# An antibody Fv against a Lachnospiraceae S24 family peptidase

A glutamate in a surface loop was the most distinctive residue of this site on an S24 family peptidase from Lachnospiraceae. It lay between an asparagine and a lysine, beside strands bearing hydrophobic side chains. Nothing was measured here: every structure and outcome came from computational prediction.

Target sequence: MNKIIQIQEVLEEKRQVYLPNTLLYSKGDFLMDIQGHGMEPDYPDGSTVIVSQHEKVDIKDTGIFLLNEKLMIKELGENELVCKNNNFENIPLSESDTVICIGKVIGICNKDDIIF

Starting Fv: VH: DVQLQESGPSLVKPSQTLSLTCSVTGDFSIFDAWSWIRKFPGNRLEYMGFVFLRSFAKYNPSLKSRISITRDTSKNQYYLDLNSVTTEDTATYYCANGEYDYWGQGTLVTVSA VL: DIVLTQSPATLSVTPGNSVSLSCRASQSVSNDLHWYQQKSHESPRLLIKYASESASGIPSRFSGSGSGTDFTLSINSVETEDFGMYFCQQAFRSPRTFGGGTKLEIK

Folding the sequences together gives this model.
Amino acid sequence: MNKIIQIQEVLEEKRQVYLPNTLLYSKGDFLMDIQGHGMEPDYPDGSTVIVSQHEKVDIKDTGIFLLNEKLMIKELGENELVCKNNNFENIPLSESDTVICIGKVIGICNKDDIIF
Amino acid sequence: DVQLQESGPSLVKPSQTLSLTCSVTGDFSIFDAWSWIRKFPGNRLEYMGFVFLRSFAKYNPSLKSRISITRDTSKNQYYLDLNSVTTEDTATYYCANGEYDYWGQGTLVTVSA
Amino acid sequence: DIVLTQSPATLSVTPGNSVSLSCRASQSVSNDLHWYQQKSHESPRLLIKYASESASGIPSRFSGSGSGTDFTLSINSVETEDFGMYFCQQAFRSPRTFGGGTKLEIK
């Protein structure tokens, strides 16, 4: 059985941002810029996602994962990390893998909403 | 972009702890992982482990409980401690980022009586 | 651990000729196989990532192919600056592992 560790470590941020007081933004703990096409069209290359560290990531949820020193945005599957873009292969997990979940992706941040 | 540089002693006696520092400058983020890799005489490379965020670290099982990788968040420095060294730990030690596209210059550490 | 076997161990080539270097994995690593060059007294330099994607600033004479267990690094028209060690590395399963290397030397 794969071991998935969800980290609740306090992030040391150098720059704070301000967002509108909406329900979605109030649930997030940090923003992350996405590079790559593996989760398109839902999370396009260059988008900014909202990440929650206080929600559990279940099967079919999208999360930020560290596996083998690589940080990635993927959907959680039974024994794999799933790419929503069908042109990309899923990443199967072996019983020896330890997957670190940084948080749950709960939505896309509109960059125009960000106040520095 | 990112510059890494290893520092520490070049000679360590058997049974002592080998301690190295990786200093990082340039354009990096809190989400970068920082790894240690070593190259033995004979050109064999070995992944040692990494540190991520404040204190999460994971190590090559081949090093078991001998290894510790830590960071000082205020100094952008990452540390390798390898306990109970033997002559078989003689190698050039590198630090690198998690994608291995930035490497330090490497430091040769000789373990000799 | 996944074992990466590189062949040949040493490859002697006259500049201008083309060569292929082999890396074979003990089990599938999908496309999570990367190639590095290391010249004397230098740090490793990433050449090819994810089997076939050229790293930034790498000359087009370097190319990679393969997936699963069998991978090839090709160097088209070897130049004198290309001599040195070449390593493959997998990141599909922890711990990350490297091949034993191929030494490319002048004939």

H: and L: mark the antibody's heavy and light chains, and residues without a prefix belong to the target. Numbering runs sequentially along each chain, not by an antibody scheme.

In the starting model, that glutamate, E69, accepted hydrogen bonds from H:S35 and H:Y47. H:F31, H:F50, H:F52 and H:F56 covered the neighbouring hydrophobic surface, L:D32 formed a salt bridge with K70, and CDR-L3 reached N68 and the loop from P92 to D97. Each candidate was built on, and compared with, the reference, meaning the best design up to that point.

## The light-chain loops

L:Y50W, in CDR-L2, was predicted to be tolerated, with no real gain. The tyrosine had only grazed K70, whereas the larger tryptophan rested against it, and the backbone of L:A91 gained a hydrogen bond to the same lysine. The extra contact apparently counted for little, and the starting design remained the reference.

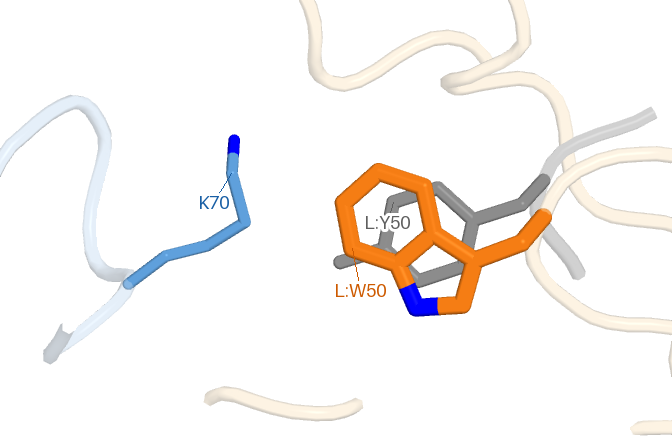
L:Y50W beside K70, with the old side chain in gray, the new one in orange and the target's residues in blue. Dashes in these pictures mark polar contacts in a single prediction; the discussion ignores those that don't recur across predictions.

Together, L:R93H and L:S94G in CDR-L3 were expected to enhance affinity. The arginine had hydrogen-bonded to S94 and the P92 backbone and formed a salt bridge with D97. Histidine instead lay against L93, S94 and D97, hydrogen-bonding to the aspartate. L:S94 had hardly reached N68, while the glycine made backbone hydrogen bonds to S96 and D97.

Elsewhere, H:F56 gained contact with I5 and T98 and H:K58 settled against T98, although L:A91 lost its backbone bond to N68. A compact ring beside a flexible glycine may have let the two loops fit more closely, but neither change was tested alone. Both entered the reference.

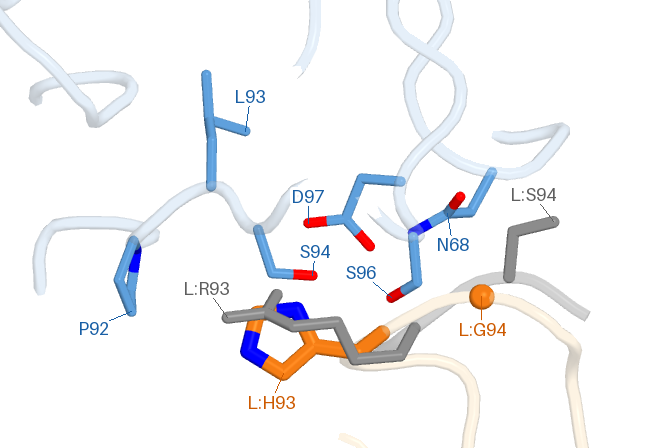
L:R93H and L:S94G with N68, P92, L93, S94, S96 and D97.

L:R96Y, further along CDR-L3, was predicted to leave affinity about the same. Arginine had made a salt bridge with E69 and a hydrogen bond to the N68 backbone. Tyrosine lay against both residues and bonded to the E69 backbone, while H:L53 lost contact with L11. This looked like an even trade of charge pairing for packing, and the change was set aside.

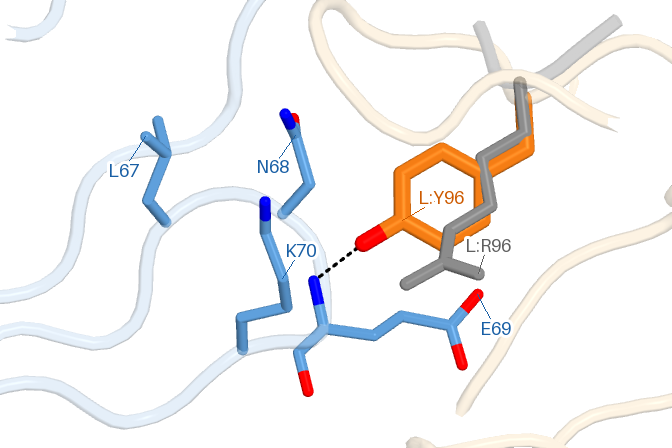
L:R96Y with L67, N68, E69 and K70.

## E69 and the neighbouring loop

H:S35N, in CDR-H1, was predicted to be severely damaging. The serine hydroxyl had donated a hydrogen bond to E69, and with asparagine the antibody could not be placed reliably on the target. An amide can also donate hydrogen bonds, so its greater length and different geometry were the likelier problem.

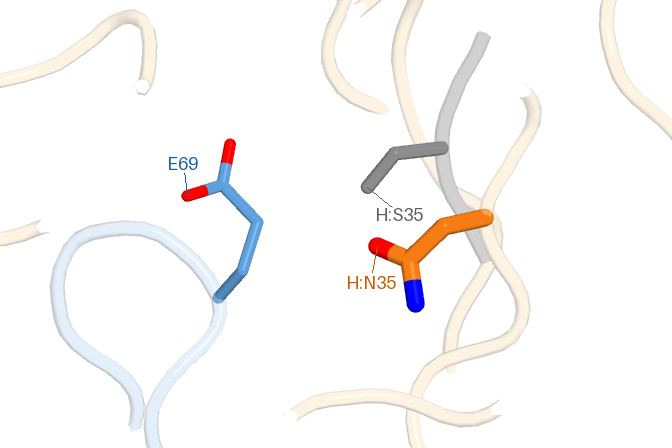
H:S35N beside E69.

A large drop in affinity was expected from H:F50S in CDR-H2 combined with L:G94Q. The phenylalanine had covered L66 and E69, and the glycine backbone had bonded to S96 and D97. No dependable complex emerged. Serine would leave a gap and glutamine might crowd the loop, but their effects could not be separated.

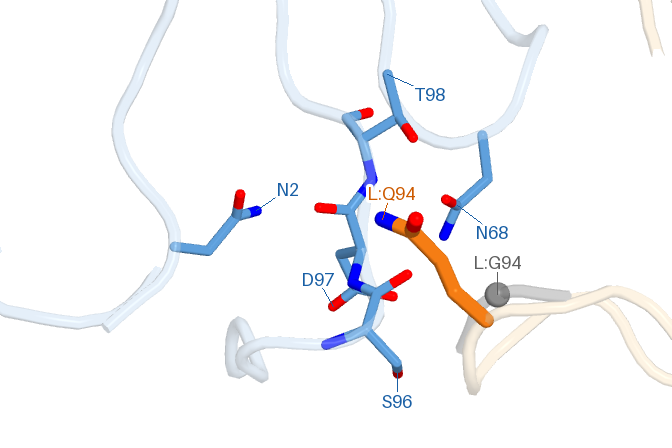
L:G94Q laid onto the earlier design's pose, with N2, N68, S96, D97 and T98.

On its own, L:H93F was predicted to be highly damaging. Histidine had both fitted against the L93 to D97 stretch and hydrogen-bonded to D97; with phenylalanine, the binding arrangement became uncertain. Arginine and histidine could each offer the aspartate a polar partner, which suggested that a ring alone was not enough here.

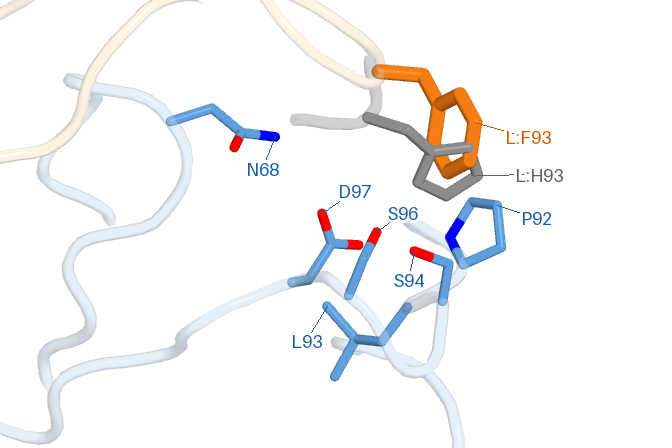
L:H93F with N68, P92, L93, S94, S96 and D97.

The single change H:F50H was expected to reduce affinity sharply. It gave no trustworthy model to compare with the phenylalanine's contacts on L66 and E69. Histidine might seem a natural neighbour for a glutamate, but it is smaller and more polar, and probably a poorer cover for the leucine. That reading also fitted the earlier serine.

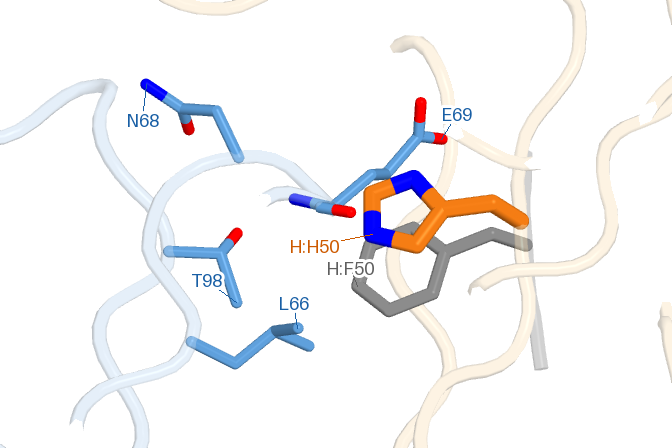
H:F50H laid onto the earlier design's pose, with L66, N68, E69 and T98.

## The hydrophobic face and its borders

H:F31L in CDR-H1, paired with L:G94T, was predicted to be damaging. Phenylalanine had spanned L11, F30, M32 and L71, whereas leucine reached only L11 and L71. Threonine gave up the glycine's backbone bonds and merely brushed N68 and D97. L:A91 regained its bond to N68, but H:F56 lost I5 and T98, and H:K58 no longer rested on T98. Either the smaller hydrophobic side chain or the branched loop residue could have been responsible.

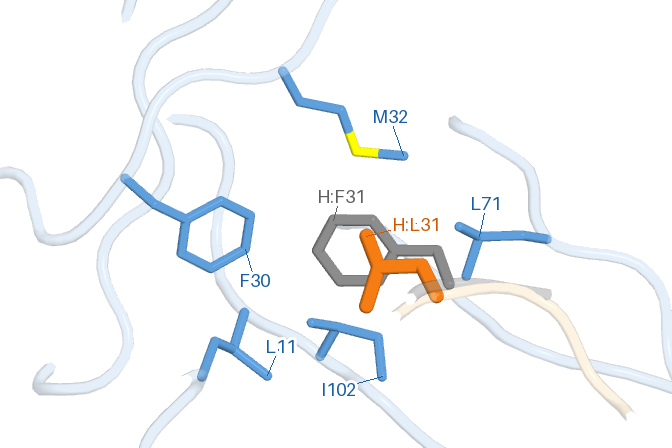
H:F31L with L11, F30, M32, L71 and I102.

The candidate carrying H:S35E and L:F92Y was expected to lose much of its affinity. In the reference, the serine bonded to E69 and the CDR-L3 phenylalanine lay on P92; the new design had no well-defined placement. A carboxylate facing E69 would plausibly be repelled, although the tyrosine's added hydroxyl could not be cleared of blame.

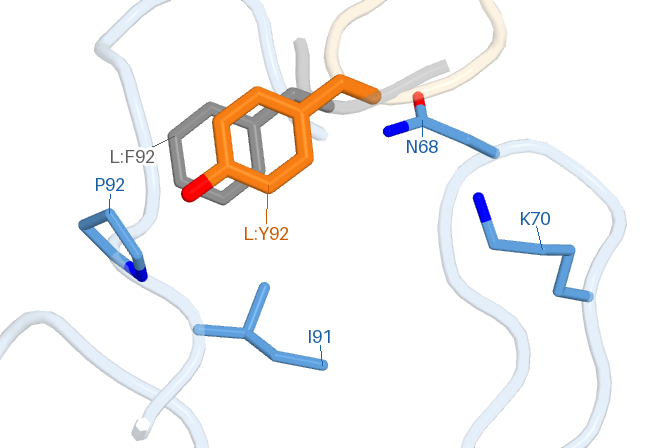
L:F92Y with N68, K70, I91 and P92.

H:F52R in CDR-H2, also accompanied by L:F92Y, was predicted to be strongly damaging. H:F52 had sat on L66 and I102, a nonpolar surface with little to offer a charged group. The resulting complex was too uncertain to interpret, and since L:F92Y never appeared alone, its share in either result remained unknown.

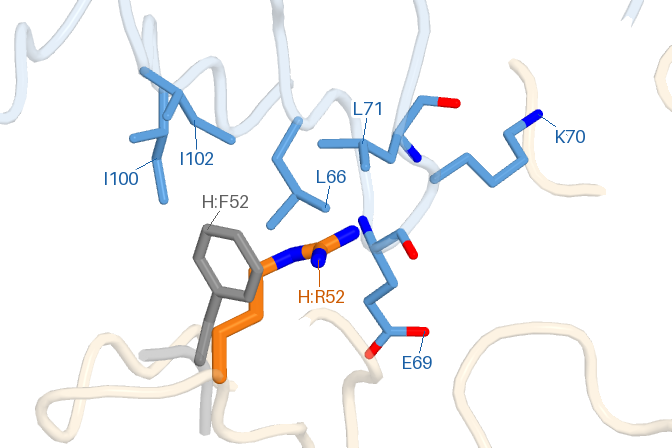
H:F52R laid onto the earlier design's pose, with L66, E69, K70, L71, I100 and I102.

With H:F31I and the CDR-H3 change H:G98N, affinity was expected to fall steeply. No credible binding mode was found. Isoleucine, like leucine, probably could not match the ring's reach across L11, F30, M32 and L71. The glycine had only skirted E69 and K70, but adding a side chain there might have crowded them or reshaped the CDR.

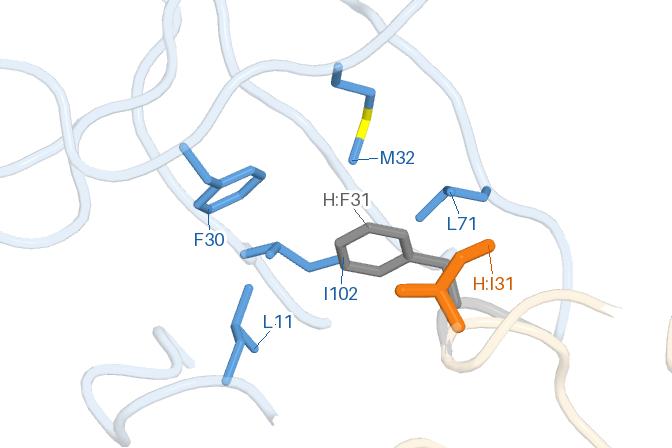
H:F31I laid onto the earlier design's pose, with L11, F30, M32, L71 and I102.

Combining H:F52L with L:Y50F was predicted to be very damaging. The antibody's position again became unreliable, although both changes looked conservative. H:F52 had covered L66 and I102, while L:Y50 had scarcely met K70 and had tolerated tryptophan. That made loss of the heavy-chain ring the more plausible cause, without isolating it.

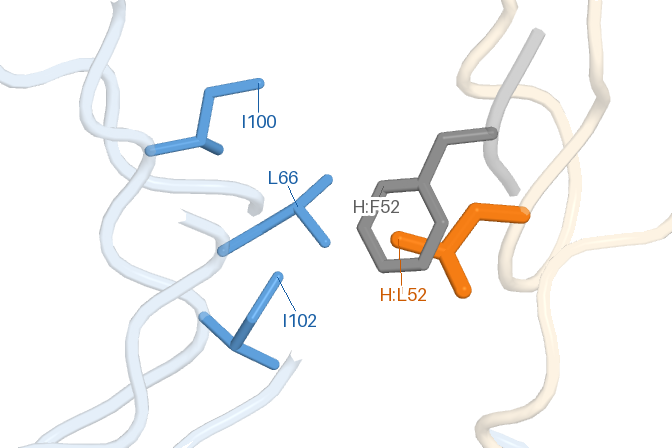
H:F52L with L66, I100 and I102.

H:I30F in CDR-H1 and H:R54G in CDR-H2 were together expected to reduce affinity greatly. The isoleucine had touched L11 and E12, and the arginine had formed a salt bridge with E9. The new contacts could not be modelled with confidence. Extra bulk, a lost charge pair or a looser CDR-H2 could each have unsettled this edge of the site.

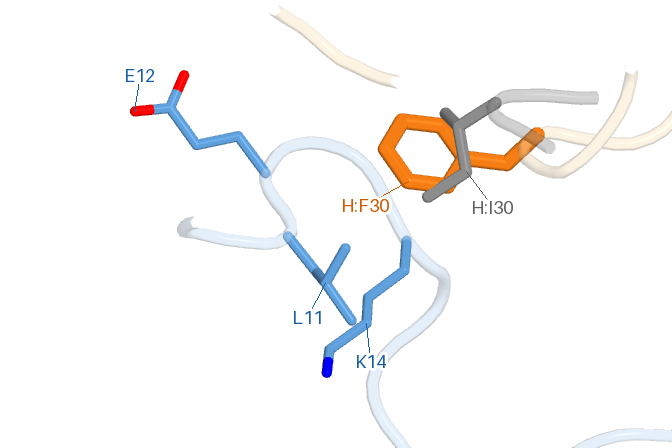
H:I30F with L11, E12 and K14.

## From T98 to the central loop

H:D32T in CDR-H1, with H:K58S in CDR-H2, was predicted to be advantageous. Neither residue at H:32 made a persistent target contact. The lysine had simply leaned on T98 in the reference, whereas serine both touched it and hydrogen-bonded to it, and H:F50 now reached T98 too. A short hydroxyl side chain may have suited the threonine better than a long, mobile lysine, though an indirect effect of H:D32T remained possible. This candidate became the reference.

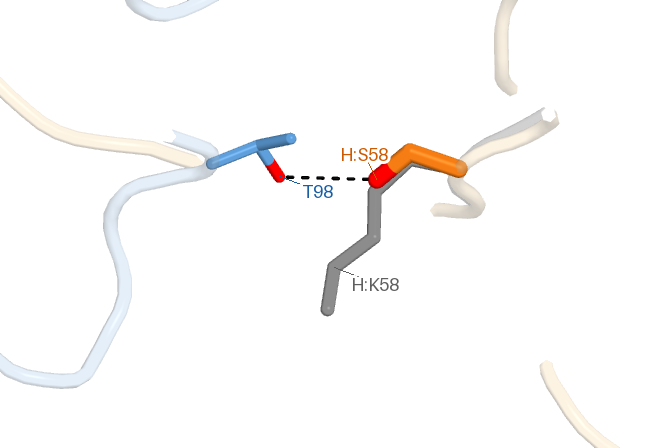
H:K58S beside T98.

The double change H:I30G and H:S35G was predicted to be severely damaging. By now the isoleucine had only marginal contact with L11, but the serine still bonded to E69. The prediction did not settle on a convincing complex. Removing the hydroxyl was a likely cause, and the glycines might also have made CDR-H1 too flexible.

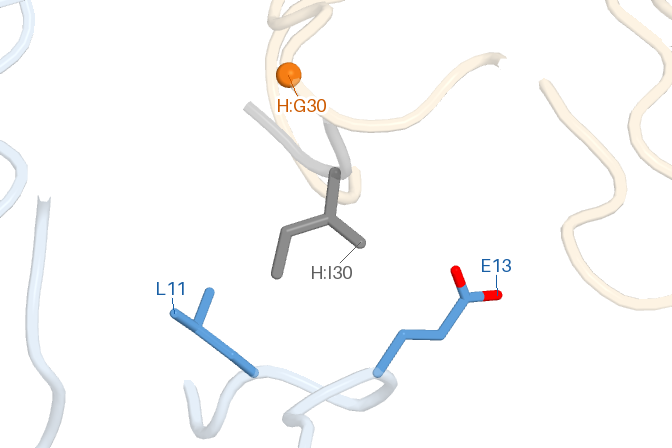
H:I30G laid onto the earlier design's pose, with L11 and E13.

L:R96Y, applied to the current reference, was expected to enhance affinity. As before, the salt bridge to E69 and the bond to the N68 backbone gave way to a ring lying against both residues and hydrogen-bonding to the E69 backbone. H:F50 gained N68 and lost T98, H:F56 lost I7, and L:S30 lost its hydrogen bond to E89.

These contacts did not clearly explain why a previously neutral change now helped. The background differed only by H:D32T and H:K58S, so the tyrosine's value may have depended on them. It was carried into the reference.

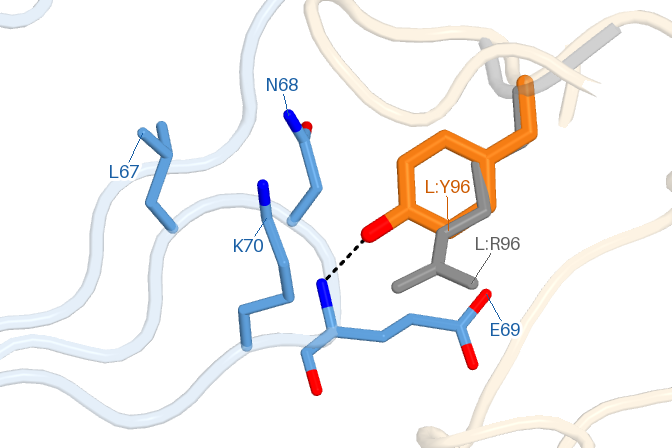
L:R96Y with L67, N68, E69 and K70.

H:S35T, together with H:F56M in CDR-H2, was predicted to be tolerated, leaving affinity essentially unchanged. Threonine preserved the hydrogen bond to E69 and also nestled against it, consistent with a preference for a short hydroxyl side chain. Methionine kept the phenylalanine's contacts with I5 and I100 while exchanging T98 for I7, and H:L53 moved from L11 to V10. Neither change was adopted.

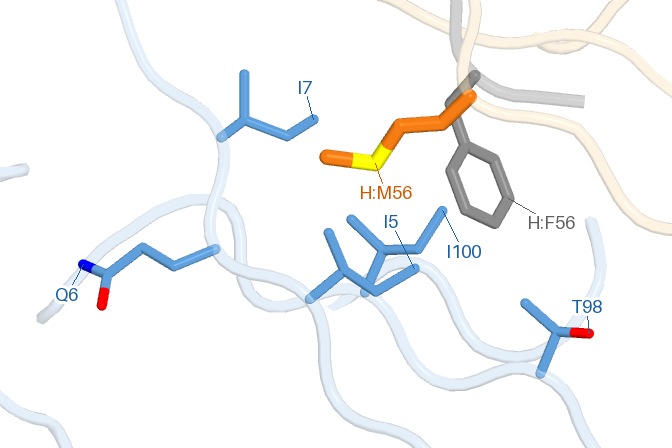
H:F56M with I5, Q6, I7, T98 and I100.

H:Y100F in CDR-H3, combined with L:G94N, was expected to reduce affinity. The tyrosine had lain against E69 and hydrogen-bonded to it, but phenylalanine made only glancing contact. Asparagine retained the glycine's backbone bonds to S96 and D97 and added contact with S96, including a hydrogen bond to its backbone.

H:Y47 picked up packing and a hydrogen bond with E69, H:F56 traded T98 for I7, and H:L53 lost L11. The missing tyrosine hydroxyl was the more evident defect, though a cost from asparagine could not be excluded. The reference was kept.

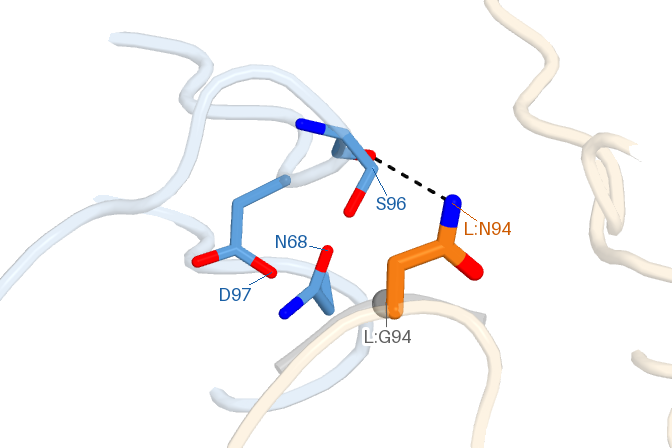
L:G94N with N68, S96 and D97.

## The overall complex

The best design carried H:D32T, H:K58S, L:R93H, L:S94G and L:R96Y. It was predicted to be far better than the starting Fv, with moderate confidence in the modelled interface.

Final Fv: VH: DVQLQESGPSLVKPSQTLSLTCSVTGDFSIFTAWSWIRKFPGNRLEYMGFVFLRSFASYNPSLKSRISITRDTSKNQYYLDLNSVTTEDTATYYCANGEYDYWGQGTLVTVSA VL: DIVLTQSPATLSVTPGNSVSLSCRASQSVSNDLHWYQQKSHESPRLLIKYASESASGIPSRFSGSGSGTDFTLSINSVETEDFGMYFCQQAFHGPYTFGGGTKLEIK

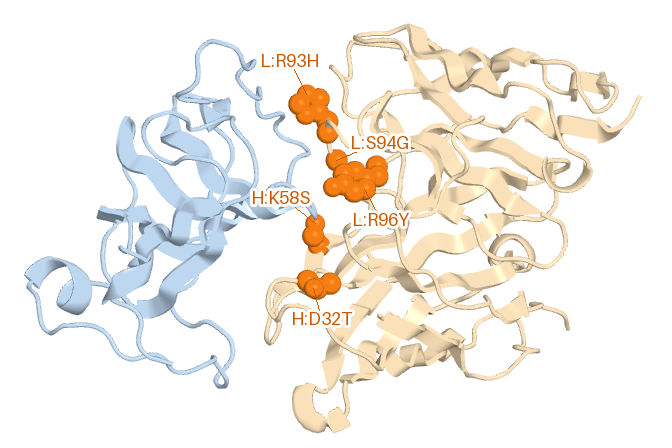
The whole final complex, with the target in pale blue, the binder in pale orange and side chains that differ from the start as orange spheres.

## What this target wants

The predictions favored hydroxyl groups around E69: serine or threonine at H:35 and tyrosine at H:100. Tyrosine at L:96, bonding to the E69 backbone, matched or surpassed arginine depending on the background, so a salt bridge was not essential there. L:D32 supplied the charge partner for K70 but was never varied.

On the hydrophobic face, they favored phenylalanine at H:31 against F30, M32, L71 and I102, at H:50 against L66, and at H:52 against L66 and I102. The evidence was most direct for H:50, since the other two were only changed in pairs. H:56, over I5 and I100, also accepted methionine.

Along the loop from P92 to T98, they favored histidine at L:93 as a partner for D97, glycine at L:94 for close backbone contact, and serine at H:58 facing T98, the last alongside H:T32.

The predictions argued against asparagine, glutamate or glycine at H:35, smaller or polar replacements for the central phenylalanines, and a purely nonpolar ring at L:93. With less certainty, they also discouraged removing the H:Y100 hydroxyl or adding a side chain at L:94.